A tryptophan, flanked by phenylalanines from neighboring helices, marks this site on an Antitoxin Xre/MbcA/ParS-like toxin-binding domain-containing protein from Pseudomonadota.

The target sequence was: MATTIGLFDSVPKDAFQFGYGTDFDARKVSEALRLKKEDVSHLASVSVKSVRYDDAIPEQVRERLAEIANTMNLVAATFDGDVAKAATWFLTRNPLLGDVAPRDMIRLGRYERLRRFIINAMREREPQRYAA

The starting antibody Fv was: VH: QVQLQQSGAELVRPGTSVKISCKASGYSVADYFIGWVKQRPGHGLEWIGDIYLEDGETNYNEKFKGKATLTADTSSSTAYMQLSSLTSEDSAVYFCATWNFLSSYWGQGTTLTVSS VL: DIQMTQSSSSFSVSLGDRTTITCKASEDIKSFLAWFQQKPGNAPRLLISGADILATGVPSRFSGSGSGKDYTLSITSLQTEDVATYYCQQLYKLPLTFGGGTKLEIK

Each design was made from, and compared with, the best so far, called the incumbent. All structures and effects were model predictions, and none was tested by experiment. Antibody residues are labeled heavy or light and numbered sequentially along each chain; all other residues belong to the target.

The first design carried light p.Leu91Pro, replacing a CDR-L3 leucine that rested against target Leu96. Predicted affinity fell sharply, and no reliable binding pose emerged. Proline probably distorted the loop as well as removing a hydrophobic contact.

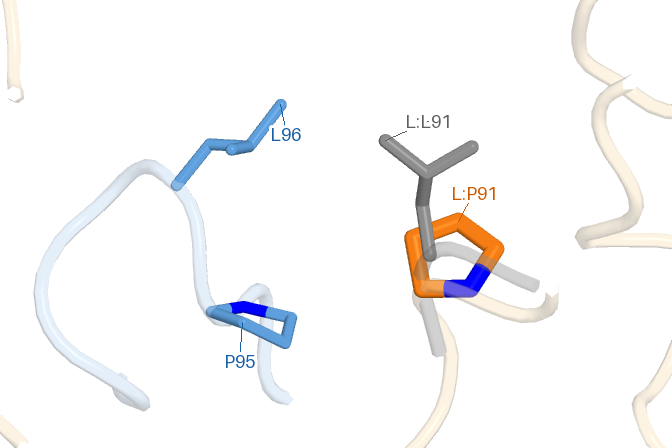
Light p.Leu91Pro is shown near Pro95 and Leu96, with the old side chain gray, the new one orange and target residues blue. Throughout, dashed lines are the polar contacts of just the one model drawn; the text goes by what most predictions agree on, which may be fewer bonds.

Heavy p.Asn100Thr altered a CDR-H3 residue that touched Phe117 and Ala121 and hydrogen-bonded to Glu124. The mutation was predicted to be tolerated, with essentially no change, and the incumbent stayed. Threonine contacted only Ala121, and hydrogen bonds from heavy Tyr32 to Glu124 and light Thr56 to the Arg125 backbone disappeared. These interactions apparently mattered little here.

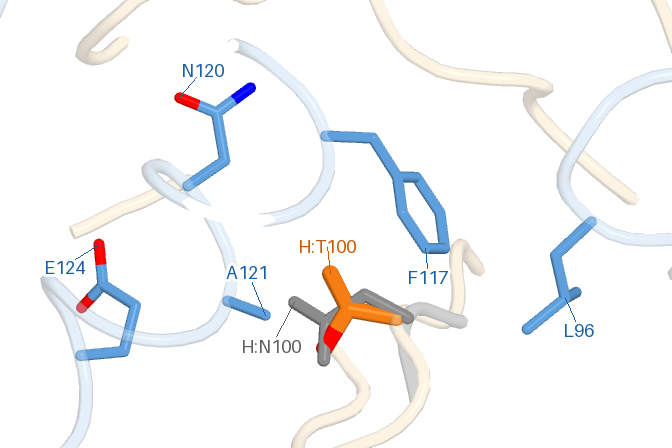
Heavy p.Asn100Thr is shown with target Phe117, Ala121 and Glu124.

Heavy p.Tyr105Asn replaced a CDR-H3 ring that lay against Glu124. Computed binding went up, and this design became the incumbent. Asparagine hydrogen-bonded to Glu124, as did heavy Ser103, while heavy Phe33 gained contact with target Leu96. The carboxylate was probably better served by small hydrogen-bond donors than by an adjacent ring.

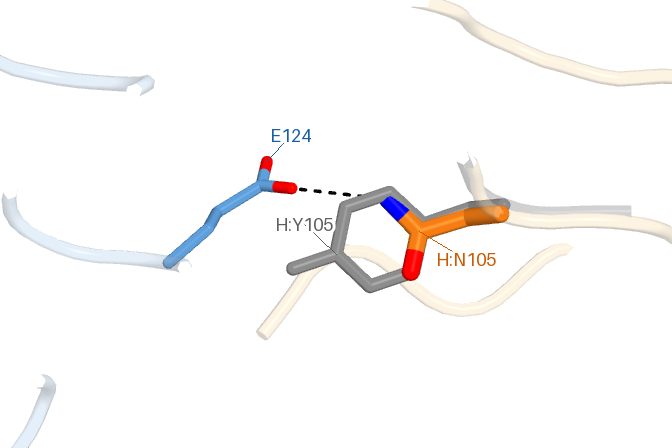
Heavy p.Tyr105Asn is shown beside target Glu124.

Heavy p.Phe101Pro changed the CDR-H3 residue nestled among Phe79, Trp89, Phe117, Ile118 and Ala121. It was predicted to be severely damaging, and the complex could not be modeled with confidence. Proline presumably left this aromatic pocket unfilled while constraining the backbone.

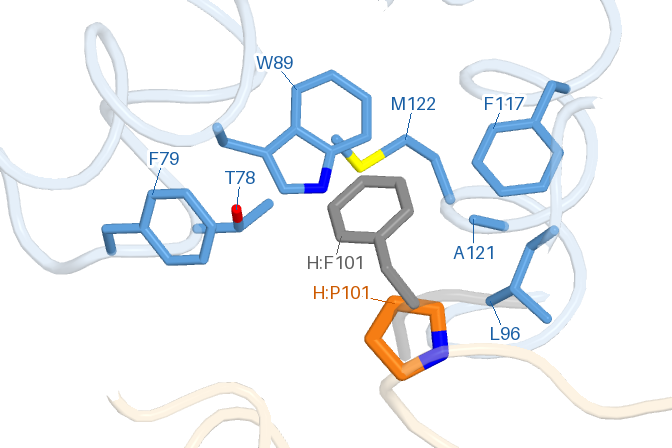
Heavy p.Phe101Pro is laid onto the earlier design's pose, among target Phe79, Trp89 and Phe117.

Heavy p.Phe101Val exchanged the same pocket-filling ring for a small branched side chain. Predicted affinity dropped steeply. No dependable pose was found, suggesting that hydrophobicity without the ring's size and shape was insufficient.

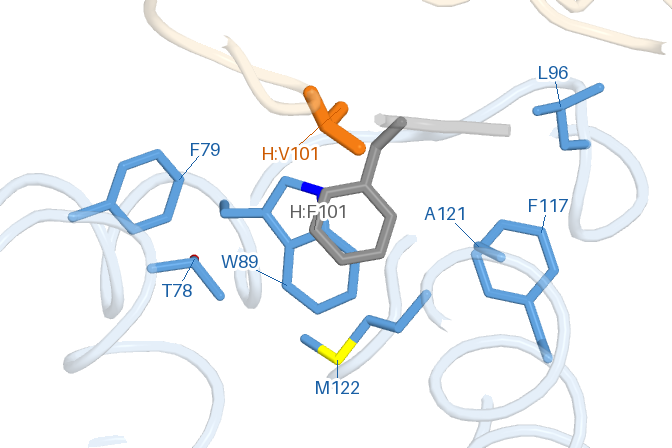
Heavy p.Phe101Val is shown with target Phe79, Trp89, Phe117 and Ala121.

Heavy p.Asn100Lys put a positive charge where asparagine met Phe117, Ala121 and the acidic Glu124. This was computed to be highly unfavorable, and the antibody's placement became uncertain. Since threonine had been tolerated, the likely problem was accommodating a long, charged side chain against the helix.

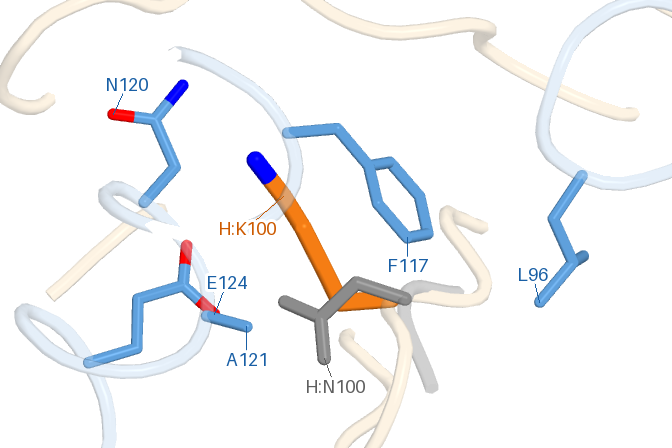
Heavy p.Asn100Lys is shown near target Phe117, Ala121 and Glu124.

Heavy p.Tyr52Phe removed the hydroxyl from a CDR-H2 ring that leaned on Arg113. Predicted affinity rose, and the mutation joined heavy Asn105 in the incumbent. Phenylalanine preserved the Arg113 contact. Tyrosine's original hydrogen bond to that arginine was already absent in the preceding incumbent, so shedding an unpartnered polar group may have helped.

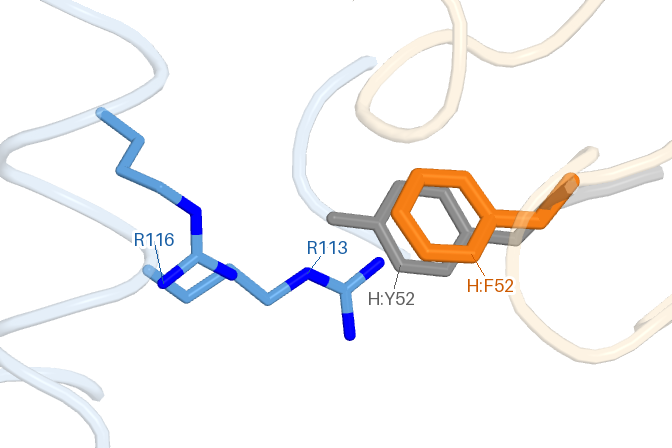
Heavy p.Tyr52Phe is shown with target Arg113 and Arg116.

Light p.Phe32Tyr added a hydroxyl to the CDR-L1 ring lying against Trp89 and Thr92. Computed binding went down markedly. Both contacts persisted, and light Leu94 gained one with Asp99, so the contacts did not explain the loss. Burial of the hydroxyl without a partner was one possibility.

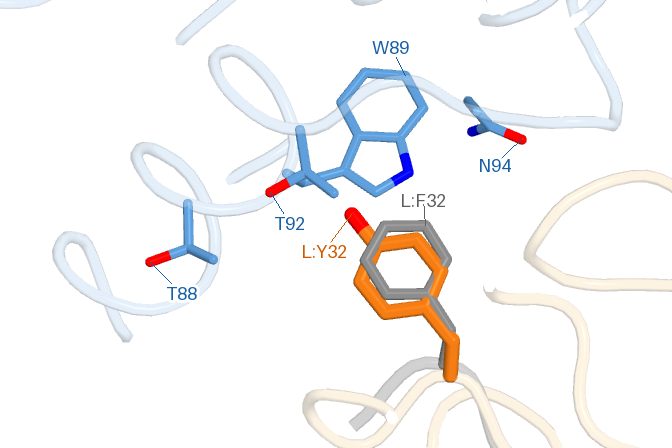
Light p.Phe32Tyr is shown with target Thr88, Trp89, Thr92 and Asn94.

Heavy p.Leu102Ile moved the branch point of a CDR-H3 side chain touching Thr78, Ala121, Met122 and Arg125. The change was computed to be unfavorable. Isoleucine kept the other contacts but lost Met122, suggesting that branching near the backbone fitted this recess less well.

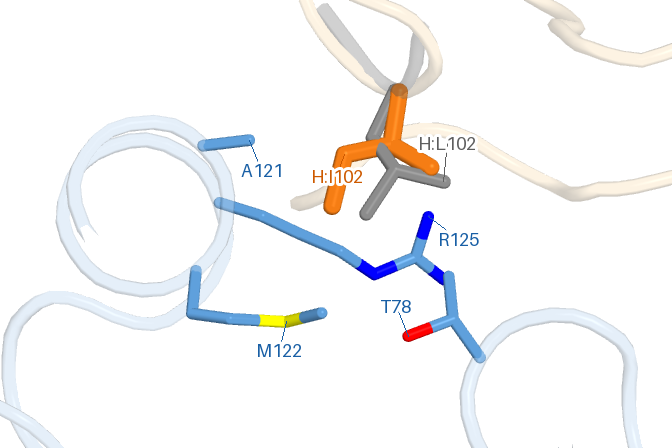
Heavy p.Leu102Ile is shown among target Thr78, Ala121, Met122 and Arg125.

Heavy p.Trp99Val shrank a CDR-H3 residue that contacted target Leu96. A large fall in predicted affinity followed. Valine still reached that leucine, and salt bridges appeared from heavy Glu54 to Arg116 and heavy Glu57 to Arg113, but heavy Phe101 lost Ile118. The indole may have braced the loop in a way that added ion pairs could not replace.

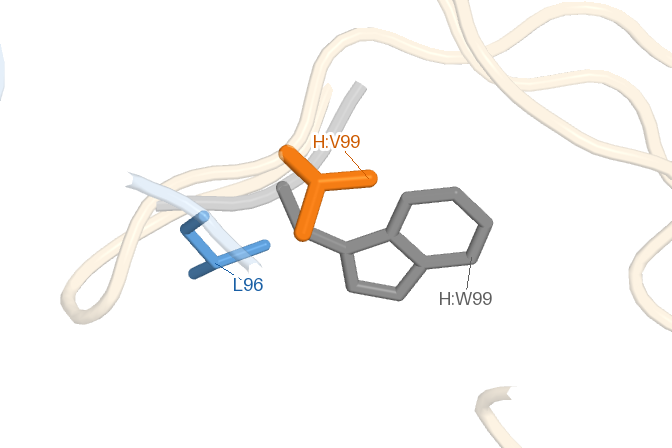
Heavy p.Trp99Val is shown beside target Leu96.

Heavy p.Phe101Ile placed a bulky aliphatic group where the ring met Phe79, Trp89, Phe117, Ile118 and Ala121. It was predicted to be strongly damaging. Isoleucine stayed in the pocket but missed Ile118; heavy Leu102 lost Ala121, while heavy Ser103 packed against Glu124. Together with proline and valine, this pointed to a need for a flat aromatic ring among the target's own.

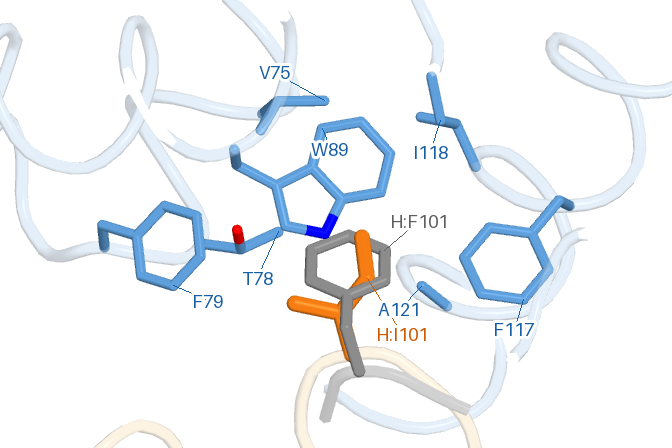
Heavy p.Phe101Ile is shown with target Phe79, Trp89, Phe117 and Ile118.

Heavy p.Leu102Arg introduced a charge at the leucine surrounded by Thr78, Ala121, Met122 and Arg125. Computed binding declined greatly, with no trustworthy pose. Arginine was probably too long and polar for a recess sensitive even to isoleucine, and Arg125 may have repelled it.

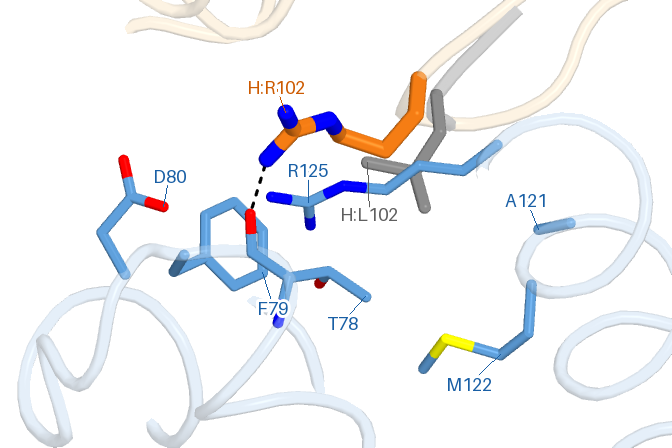
Heavy p.Leu102Arg is shown near target Thr78, Met122 and Arg125.

Heavy p.Phe101Pro recurred, now alongside heavy Phe52, removing the ring held between Phe79, Trp89, Phe117, Ile118 and Ala121. Predicted affinity again fell far below the incumbent's. The pose remained unresolved, so the CDR-H2 mutation evidently offered no rescue.

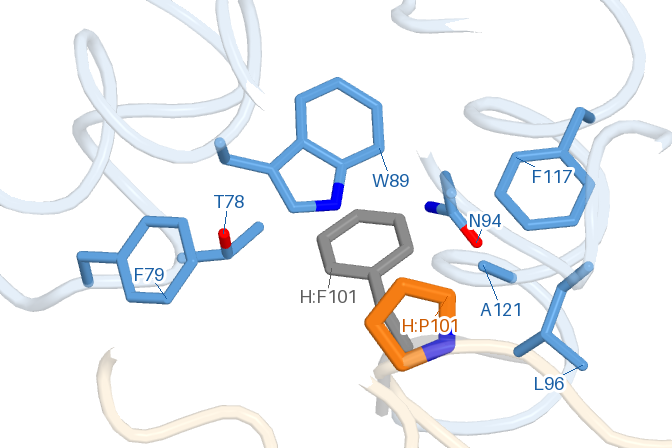
Heavy p.Phe101Pro is shown with target Phe79, Trp89, Leu96 and Phe117.

Heavy p.Asp31Glu lengthened the CDR-H1 acid that formed a salt bridge with Arg116. This was computed to be unfavorable. Glutamate retained the bridge and added packing against Arg116, leaving the result unexplained by contacts, although its greater flexibility may have carried a cost.

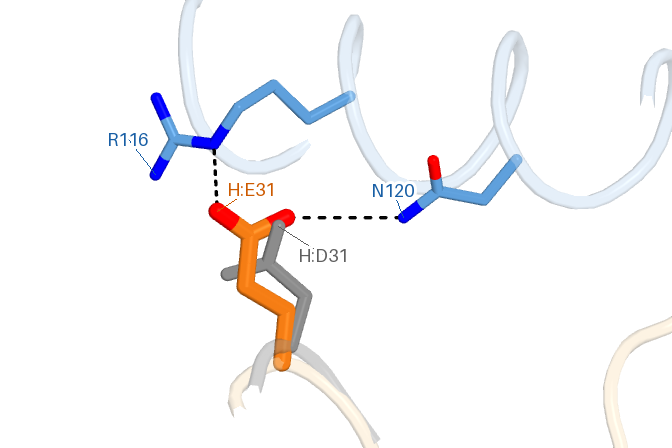
Heavy p.Asp31Glu is shown beside target Arg116 and Asn120.

Light p.Ser31Tyr enlarged a CDR-L1 residue that only grazed Lys85. The mutation was predicted to be advantageous and entered the incumbent. Tyrosine lay against Lys85, probably covering the lysine's hydrocarbon stem, while light Asp52 still paired with its charged tip.

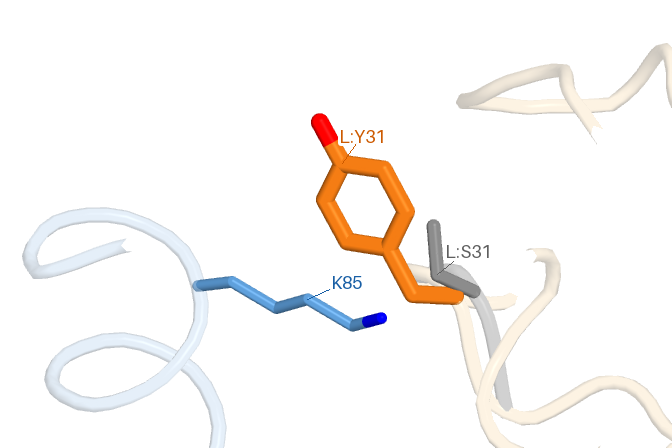
Light p.Ser31Tyr is shown beside target Lys85.

Heavy p.Asn100Leu replaced the asparagine, which now touched only Phe117 and Ala121, with a nonpolar residue. Computed binding went down. Leucine additionally reached Asn120 and Glu124, the heavy Val2 backbone hydrogen-bonded to Glu124, heavy Phe101 met Thr78, and light Tyr31 met Phe79. However, heavy Leu102 lost Ala121, and hydrogen bonds from heavy Ser28 to Asn120 and heavy Ser103 to Glu124 vanished. Extra packing seemingly failed to compensate for disturbing this polar patch.

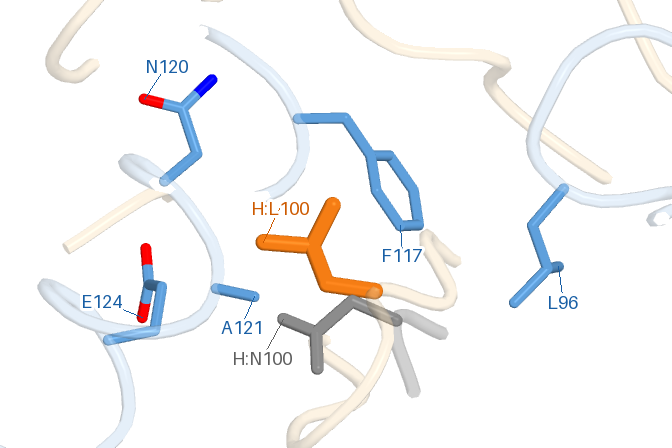
Heavy p.Asn100Leu is shown with target Phe117, Asn120, Ala121 and Glu124.

Heavy p.Asp31Trp substituted an indole for the acid paired with Arg116. Predicted affinity fell. Tryptophan rested on Arg116 without the salt bridge, although heavy Glu57 gained one with Arg113. Taken with the glutamate result, this suggested that both charge and short reach mattered.

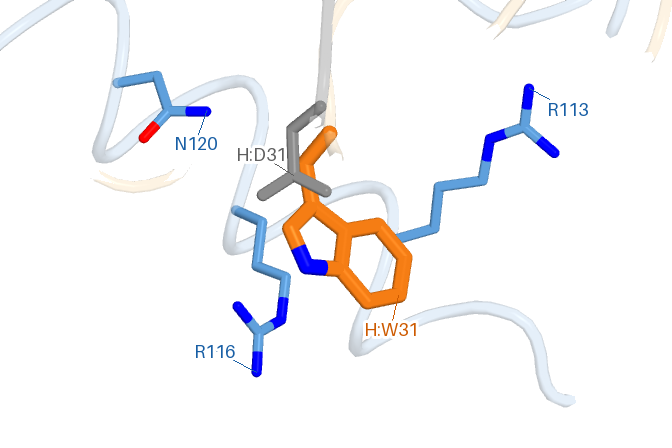
Heavy p.Asp31Trp is shown with target Arg113, Arg116 and Asn120.

The best design overall combined heavy p.Tyr52Phe/p.Tyr105Asn with light p.Ser31Tyr. Its predicted binding was far better than that of the starting antibody, and its interface was modeled with confidence.

Its sequence was: VH: QVQLQQSGAELVRPGTSVKISCKASGYSVADYFIGWVKQRPGHGLEWIGDIFLEDGETNYNEKFKGKATLTADTSSSTAYMQLSSLTSEDSAVYFCATWNFLSSNWGQGTTLTVSS VL: DIQMTQSSSSFSVSLGDRTTITCKASEDIKYFLAWFQQKPGNAPRLLISGADILATGVPSRFSGSGSGKDYTLSITSLQTEDVATYYCQQLYKLPLTFGGGTKLEIK

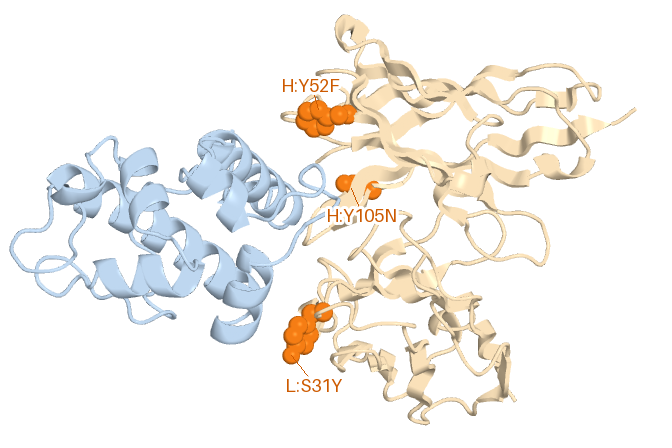
The whole final complex is shown with the target pale blue, the antibody pale orange and the mutated side chains as orange spheres.

The predictions favored a closely fitted hydrophobic core: phenylalanine at heavy 101 among Phe79, Trp89 and Phe117, leucine at heavy 102 reaching Met122, heavy Trp99 and light Leu91 against target Leu96, and light Phe32 against Trp89. Around that core, they favored a short acid at heavy 31 for Arg116, a small neutral polar residue at heavy 100, a compact hydrogen-bond donor at heavy 105 for Glu124, and tyrosine at light 31 against Lys85. Phenylalanine was preferred at heavy 52, although its Arg113 contact did not persist in the final model. The predictions argued against proline at light 91 or heavy 101, smaller aliphatic residues at heavy 99 or 101, long cationic side chains at heavy 100 or 102, and a hydroxyl on light Phe32. Added contacts alone were no guarantee of higher predicted affinity.